# Mutating a nanobody against a HigA family antidote protein

The target is the HigA family addiction module antidote protein from endosymbiont GvMRE of Glomus versiforme.

Target sequence: MTQAKFPPVHPGKTVWRKFFEPLNLDTEQAANALKIPPYQFQDLVDGKSKIDLEMAYRLGRYFQIEPEMFLNLQQRYDFEVWKDRQESVVKRQVKPRSEIGKRQIQP

Starting nanobody, numbered sequentially along the chain: QVQLQESGGGLVQAGGSLRLSCAASGSISKSSLWTWYRQAPGKQREWVATMAADTSPLYASSVEGRFTLSRDNAKNTVYLQMNSLKPEDTAVYYCNLLTKTGPYWGQGTQVTVSS

Backbone model:
């Protein structure tokens, strides 16, 4: 049976589901709370934009949470997306130091 | 109107555990966000952990893996289980409840971790 691999959750979805949706704020109210245009907040929730430094600071100030927490959500996402695409390529190209120089034994 | 009461603070040796409670009196909307903050003497208030109804908690990196935030909706209470405590965890811990009508703050409970 084929195993479904679930994509990483975009940090904009995480922010929406863990912070704004539980407060029963709609996207326009959330954008107003962050002092940004509604389209900008909607883009974040839709996964069309990332949590950059300015967005992390706005979120951190509003919720009184270190901005780094929000940057870490973005970093974890970026890593998982990259890993899904490139991990096997890098593993083939770069060997762990303990494997460098080992002789291959032929029959 | 909501009033918050923290409890469970005290003196504990490094490596020990404490469980903080924050009980809310009055009507609480399901649309609410529970947060723990802490403040050590001479320092700015620091975020510790946050959760909403029916979502998994988020933690500050300094406490992740050691602290667990949970809730009992029947009692309108959240808990902060603090394990592997360090002297750096010494602070007054404050409970915060954020709703549409505004934030509510408890009075704080002192946690002191001796070496």
């Amino acid at each position: 049976m084929t195993q479904a691999k679930f994509p990483p959750v975009h940090p904009g979805k995480t922010v929406w589901r863990k912070f704004f949706e539980p407060l029963n704020l709609d996207t326009e109210q959330a954008a107003n709370a962050l002092k940004i245009p509604p389209y900008q907040f909607q883009d974040l929730v839709d996964g069309k934009s990332k949590i950059d430094l300015e967005m992390a600071y706005r979120l951190g100030r509003y919720f009184q949470i270190e901005p780094e927490m929000f940057l870490n959500l973005q970093q974890r996402y970026d890593f998982e997306v990259w890993k899904d695409r490139q991990e096997s390529v890098v593993k083939r190209q770069v060997k762990p130091r303990s494997e460098i120089g080992k002789r291959q034994i032929q029959p | 109107q909501v009033q918050l009461q923290e409890s469970g603070g005290g003196l504990v040796q490094a490596g020990g555990s404490l469980r903080l409670s924050c009980a809310a009196s009055g009507s609480i909307s399901k649309s609410s966000l529970w947060t723990w903050y802490r403040q050590a003497p001479g320092k700015q208030r620091e975020w510790v952990a946050t959760m909403a109804a029916d979502t998994s908690p988020l933690y500050a990196s300094s406490v992740e893996g050691r602290f667990t935030l949970s809730r009992d909706n029947a009692k309108n209470t959240v808990y902060l289980q603090m394990n592997s405590l360090k002297p750096e965890d010494t602070a007054v811990y404050y409970c915060n409840l954020l709703t549409k009508t505004g934030p509510y703050w408890g009075q704080g409970t002192q946690v002191t971790v001796s070496s």

All structures and outcomes here come from computational prediction, and none has been tested experimentally.

## Trial 1: Lys100→Phe

What happens when the binder's Lys100, in CDR3, becomes phenylalanine?

Prediction: The mutation is strongly disfavored by the calculation. Lys100 lies against the target's Asn24 and hydrogen-bonds to its backbone, whereas the variant cannot be placed reliably. A phenyl ring cannot donate that bond and may be too rigid for this loop.

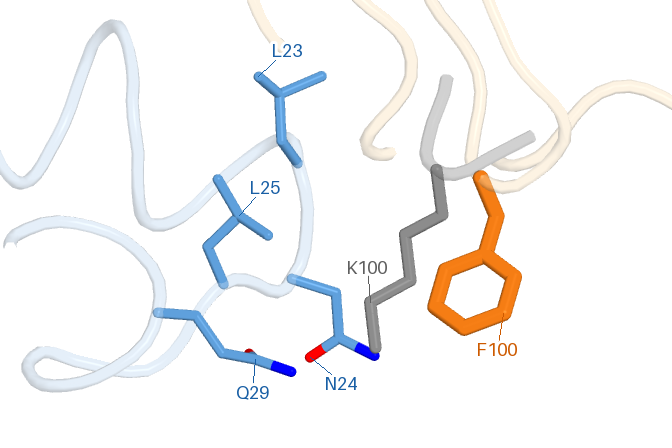
Lys100→Phe overlaid on the parent's pose near target Leu23, Asn24, Leu25 and Gln29, with the old side chain gray, the new one orange and target residues blue. Throughout, dashed lines are the polar contacts of just the one model drawn; the discussion ignores those that don't recur across predictions.

## Trial 2: Ser31→His

How does histidine compare with serine at this CDR1 position?

Prediction: Histidine scores far above serine. Ser31 rests on the target's Leu23, and His31 reaches Asn24 as well. The larger, polar ring plausibly suits a spot where a greasy side chain adjoins an amide. His31 joins the parent sequence.

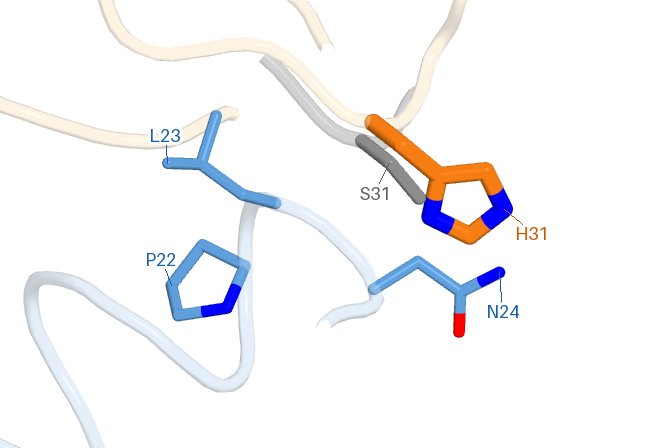
Ser31→His with target Pro22, Leu23 and Asn24.

## Trial 3: Thr50→Lys

What is the effect of lysine in place of Thr50 in CDR2?

Prediction: It is expected to be highly deleterious. Thr50 sits against the target's Phe19, and with lysine no dependable complex emerges. Burying a long, charged side chain in this nonpolar spot is probably costly.

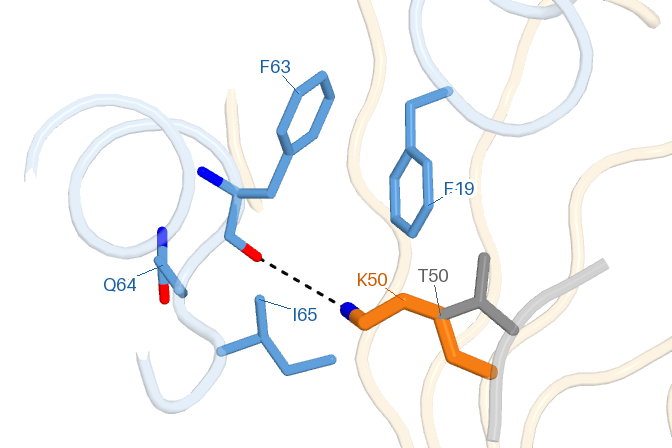
Thr50→Lys with target Phe19, Phe63, Gln64 and Ile65.

## Trial 4: His31→Asn

How does asparagine fare at position 31?

Prediction: It comes out far behind. His31 covers the target's Leu23 and Asn24, but the variant's placement is uncertain. Since serine also trails histidine, the ring's broad surface may matter more than polarity alone.

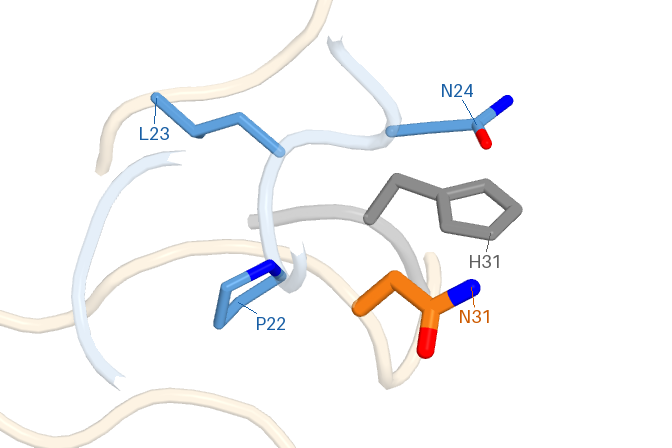
His31→Asn overlaid on the parent's pose near target Pro22, Leu23 and Asn24.

## Trial 5: Leu98→Val

What follows from shortening Leu98 in CDR3 to valine?

Prediction: Valine is markedly inferior by the score. Leu98 nestles against the target's Leu23 and Phe63, and the variant has no trustworthy binding mode. Valine is also hydrophobic, but probably too short to fill the same space.

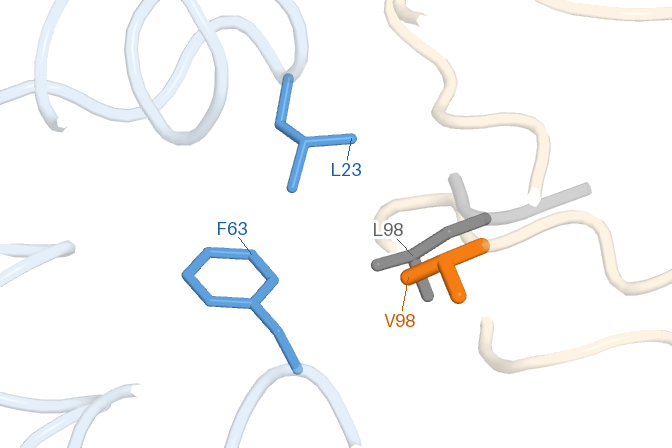
Leu98→Val with target Leu23 and Phe63.

## Trial 6: Leu58→Met

How does methionine compare with Leu58 in CDR2?

Prediction: The calculation favors methionine. It keeps leucine's contacts with the target's Lys18, Phe19 and Met69 and adds Leu73. Its longer, flexible chain seems to reach farther across this largely nonpolar surface. Met58 is carried forward.

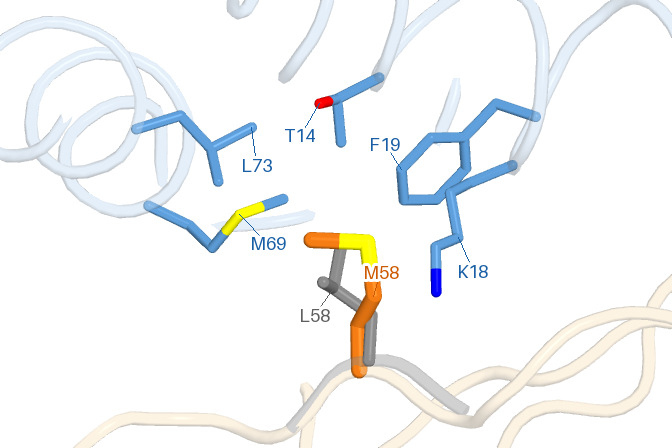
Leu58→Met with target Thr14, Lys18, Phe19, Met69 and Leu73.

## Trial 7: Ser32→Val

What does valine do at position 32 in CDR1?

Prediction: The mutation is about neutral. Ser32 forms a backbone-to-backbone hydrogen bond with the target's Pro22, while Val32 only grazes Pro22 and Leu23. The contacts do not explain why this exchange costs so little. Serine stays.

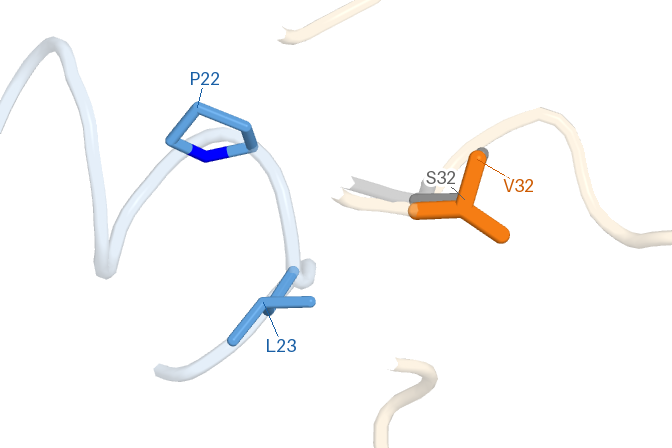
Ser32→Val with target Pro22 and Leu23.

## Trial 8: Ile28→Val

What comes of trimming Ile28 in CDR1 to valine?

Prediction: The variant scores level with the parent sequence. Neither residue touches the target consistently, so the lost methyl group probably matters little. Isoleucine stays.

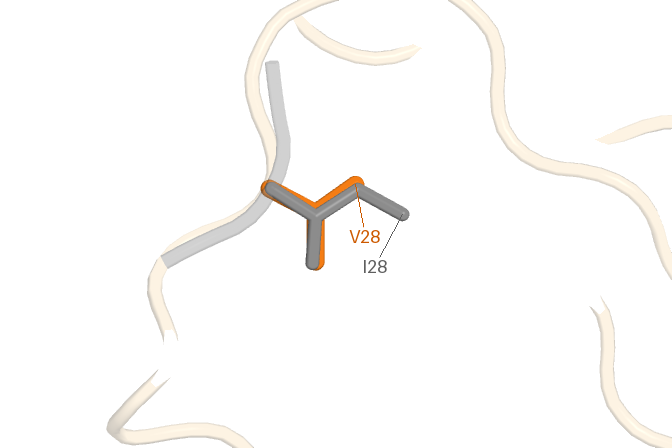
Ile28→Val, with no target residue near enough to draw.

## Trial 9: Met58→Pro

How does proline perform at position 58?

Prediction: Proline scores far below methionine. Met58 spans the target's Lys18, Phe19, Met69 and Leu73, and without it the model finds no convincing arrangement. Proline lacks that reach and may also distort the binder's backbone.

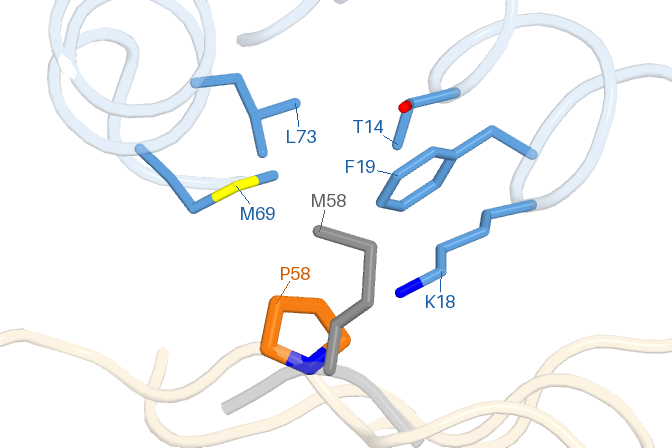
Met58→Pro with target Thr14, Lys18, Phe19, Met69 and Leu73.

## Trial 10: Pro103→Ser

What happens when Pro103 in CDR3 becomes serine?

Prediction: The mutation is expected to be beneficial. Pro103 has no lasting contact with the target, and Ser103 merely brushes Gln64. So light a touch hardly explains the gain, though a freer backbone might help the loop settle. Ser103 enters the parent sequence.

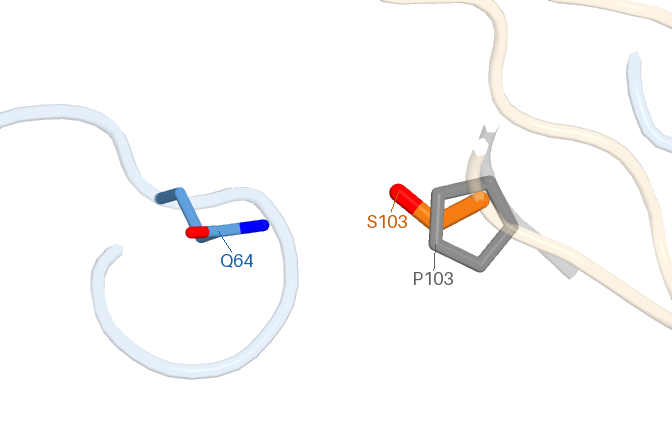
Pro103→Ser with target Gln64.

## Trial 11: Gly102→Ala

What is the effect of alanine at neighboring position 102?

Prediction: The calculation shows no real preference. Neither residue engages the target steadily, and CDR3 appears to tolerate the added methyl group. Glycine is retained.

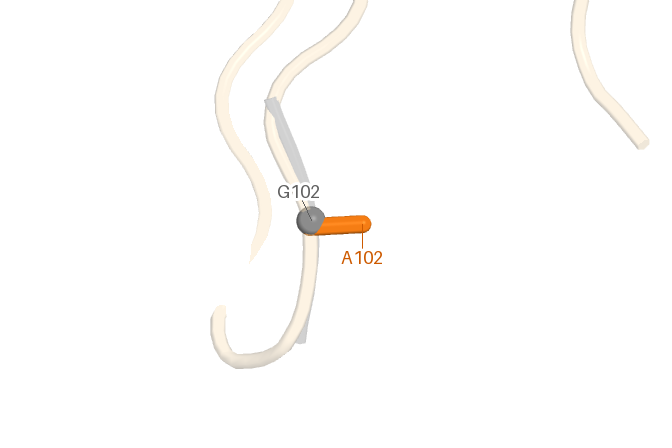
Gly102→Ala, with no target residue near enough to draw.

## Trial 12: Ala53→Leu

How does leucine compare with Ala53 in CDR2?

Prediction: The two come out about even. Like alanine, leucine makes no persistent target contact, so its extra hydrophobic surface apparently goes unused. Alanine remains.

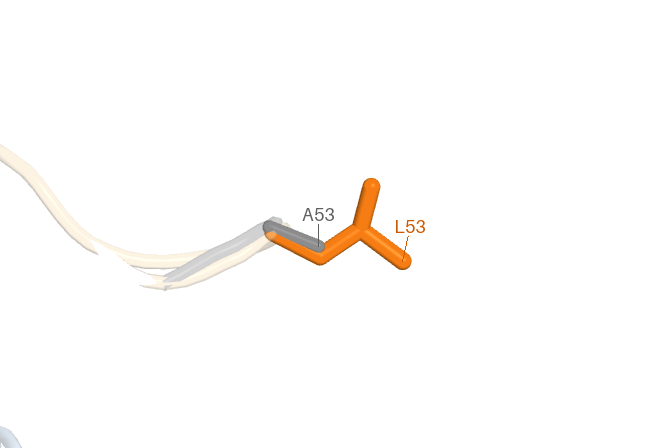
Ala53→Leu, with no target residue near enough to draw.

## Trial 13: Ile28→Val

How does this mutation fare now that the parent sequence carries Ser103?

Prediction: It is again essentially neutral. Position 28 still lacks a steady partner on the target with either side chain, and isoleucine is kept.

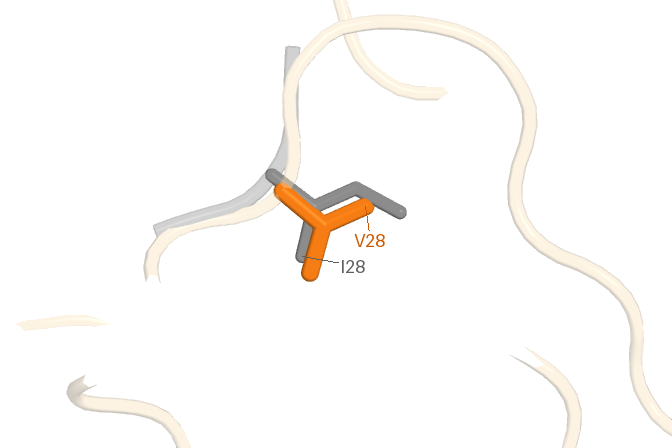
Ile28→Val, with no target residue near enough to draw.

## Trial 14: Met58→His

What does histidine do at position 58?

Prediction: Histidine is greatly inferior by the score. In the current parent, Met58 touches the target's Thr14, Lys18, Phe19, Met69 and Leu73, of which His58 keeps only Phe19 and Met69. A stiff, polar ring seems a poor substitute for a pliable nonpolar chain.

The effects spread. The binder's Arg45 loses its hydrogen bond to target Gln64, and binder Leu33 leaves target Pro22. Binder Trp47 trades its backbone hydrogen bond with target Glu66 for packing, while binder Thr50 meets target Ile65. The binder's Glu46 also approaches Glu66, a likely repulsion.

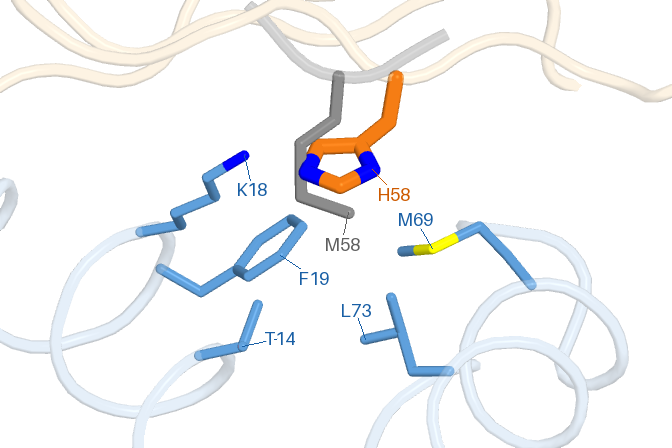
Met58→His with target Thr14, Lys18, Phe19, Met69 and Leu73.

## Trial 15: Leu33→Phe

What follows from enlarging Leu33 in CDR1 to phenylalanine?

Prediction: The calculation heavily disfavors it. Leu33 fits among the target's Phe19, Pro22, Leu23 and Phe63, whereas the variant yields no reliable complex. The aromatic ring is probably the wrong size and shape for this hydrophobic niche.

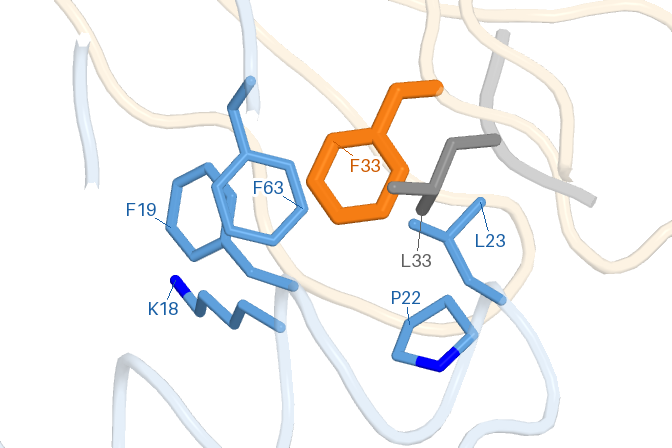
Leu33→Phe with target Lys18, Phe19, Pro22, Leu23 and Phe63.

## Trial 16: Leu33→Met

How does methionine fare at the same position?

Prediction: The variant comes out far behind the parent sequence. Met33 holds the target's Phe19 and Leu23 but loses Pro22 and Phe63. Elsewhere, binder Thr50 leaves Phe19, binder Trp47 loses its backbone hydrogen bond to target Glu66, and binder Glu46 nears that same negative charge. Taken with phenylalanine, this suggests that the niche needs leucine's compact, branched shape.

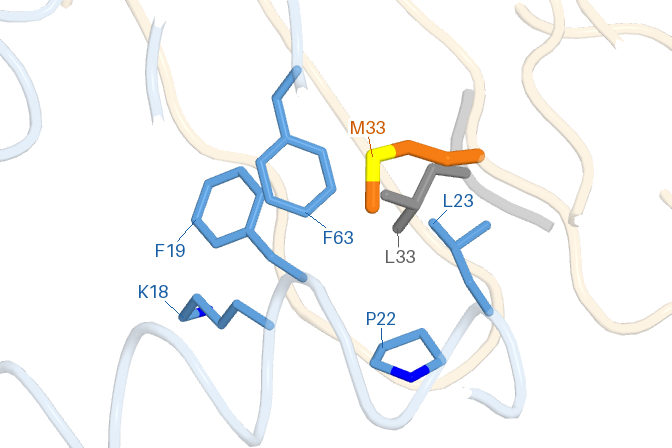
Leu33→Met with target Lys18, Phe19, Pro22, Leu23 and Phe63.

## Trial 17: Ala52→Trp

What happens when tryptophan replaces Ala52 in CDR2?

Prediction: The mutation is expected to be severely deleterious. Ala52 lies against the target's Pro22, and the tryptophan variant cannot be positioned with confidence. Where a methyl group already meets the target, there is probably no room for an indole.

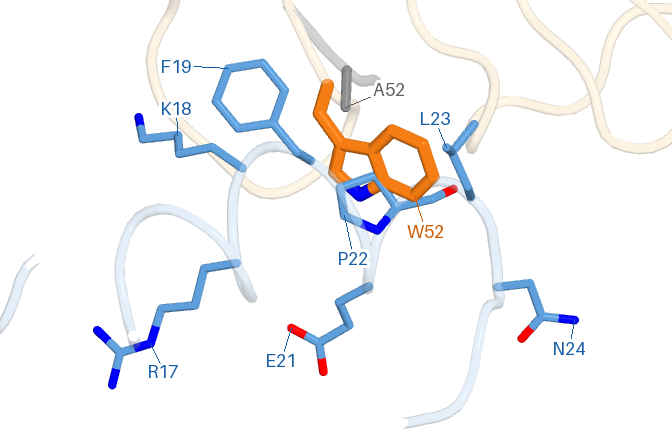
Ala52→Trp overlaid on the parent's pose near target Arg17, Lys18, Phe19, Glu21, Pro22, Leu23 and Asn24.

## Trial 18: Ser56→Trp

What is the effect of tryptophan at position 56 in CDR2?

Prediction: Tryptophan scores below serine. Ser56 hydrogen-bonds to the target's Lys18 through both backbone and side chain, while Trp56 keeps only the backbone bond. Losing the hydroxyl likely accounts for the drop, and serine stays.

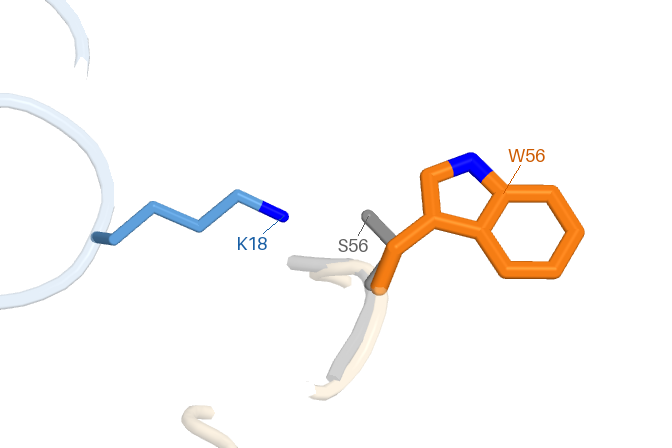
Ser56→Trp with target Lys18.

## The resulting design

The best design overall carries Ser31→His, Leu58→Met and Pro103→Ser. It scores far above the starting nanobody, and its interface is predicted with confidence.

Final sequence: QVQLQESGGGLVQAGGSLRLSCAASGSISKHSLWTWYRQAPGKQREWVATMAADTSPMYASSVEGRFTLSRDNAKNTVYLQMNSLKPEDTAVYYCNLLTKTGSYWGQGTQVTVSS

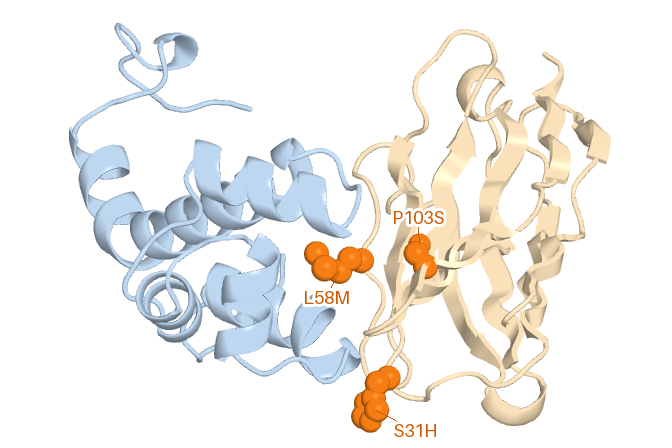
The whole final complex, with the target pale blue, the binder pale orange and side chains that differ from the start as orange spheres.

## What this target wants from a binder

The predictions favor closely fitted nonpolar side chains on the target's helices. The binder's Leu33 and Leu98 share target Leu23 and Phe63, with Leu33 also covering Phe19 and Pro22. Binder position 58 does best with long, flexible methionine, which reaches target Leu73. Small residues suit binder positions 50 and 52, where threonine meets target Phe19 and alanine meets Pro22.

Around this core, the calculation prefers binder His31 against target Leu23 and Asn24, and Ser56 bonded to target Lys18. It also favors Lys100, which ends up against target Leu25, and Ser103, for reasons the contacts leave unclear. The binder's framework residues Tyr37, Arg45 and Trp47 engage the target from Phe63 to Glu66, with Trp47 also on Met69, although no trial mutates them.

The mutations tried at binder positions 28, 32, 53 and 102 make little difference. The predictions argue against reshaping the two leucines, placing lysine at 50, adding bulky aromatics at 52, 56 or 100, shrinking His31, or putting proline or histidine at 58.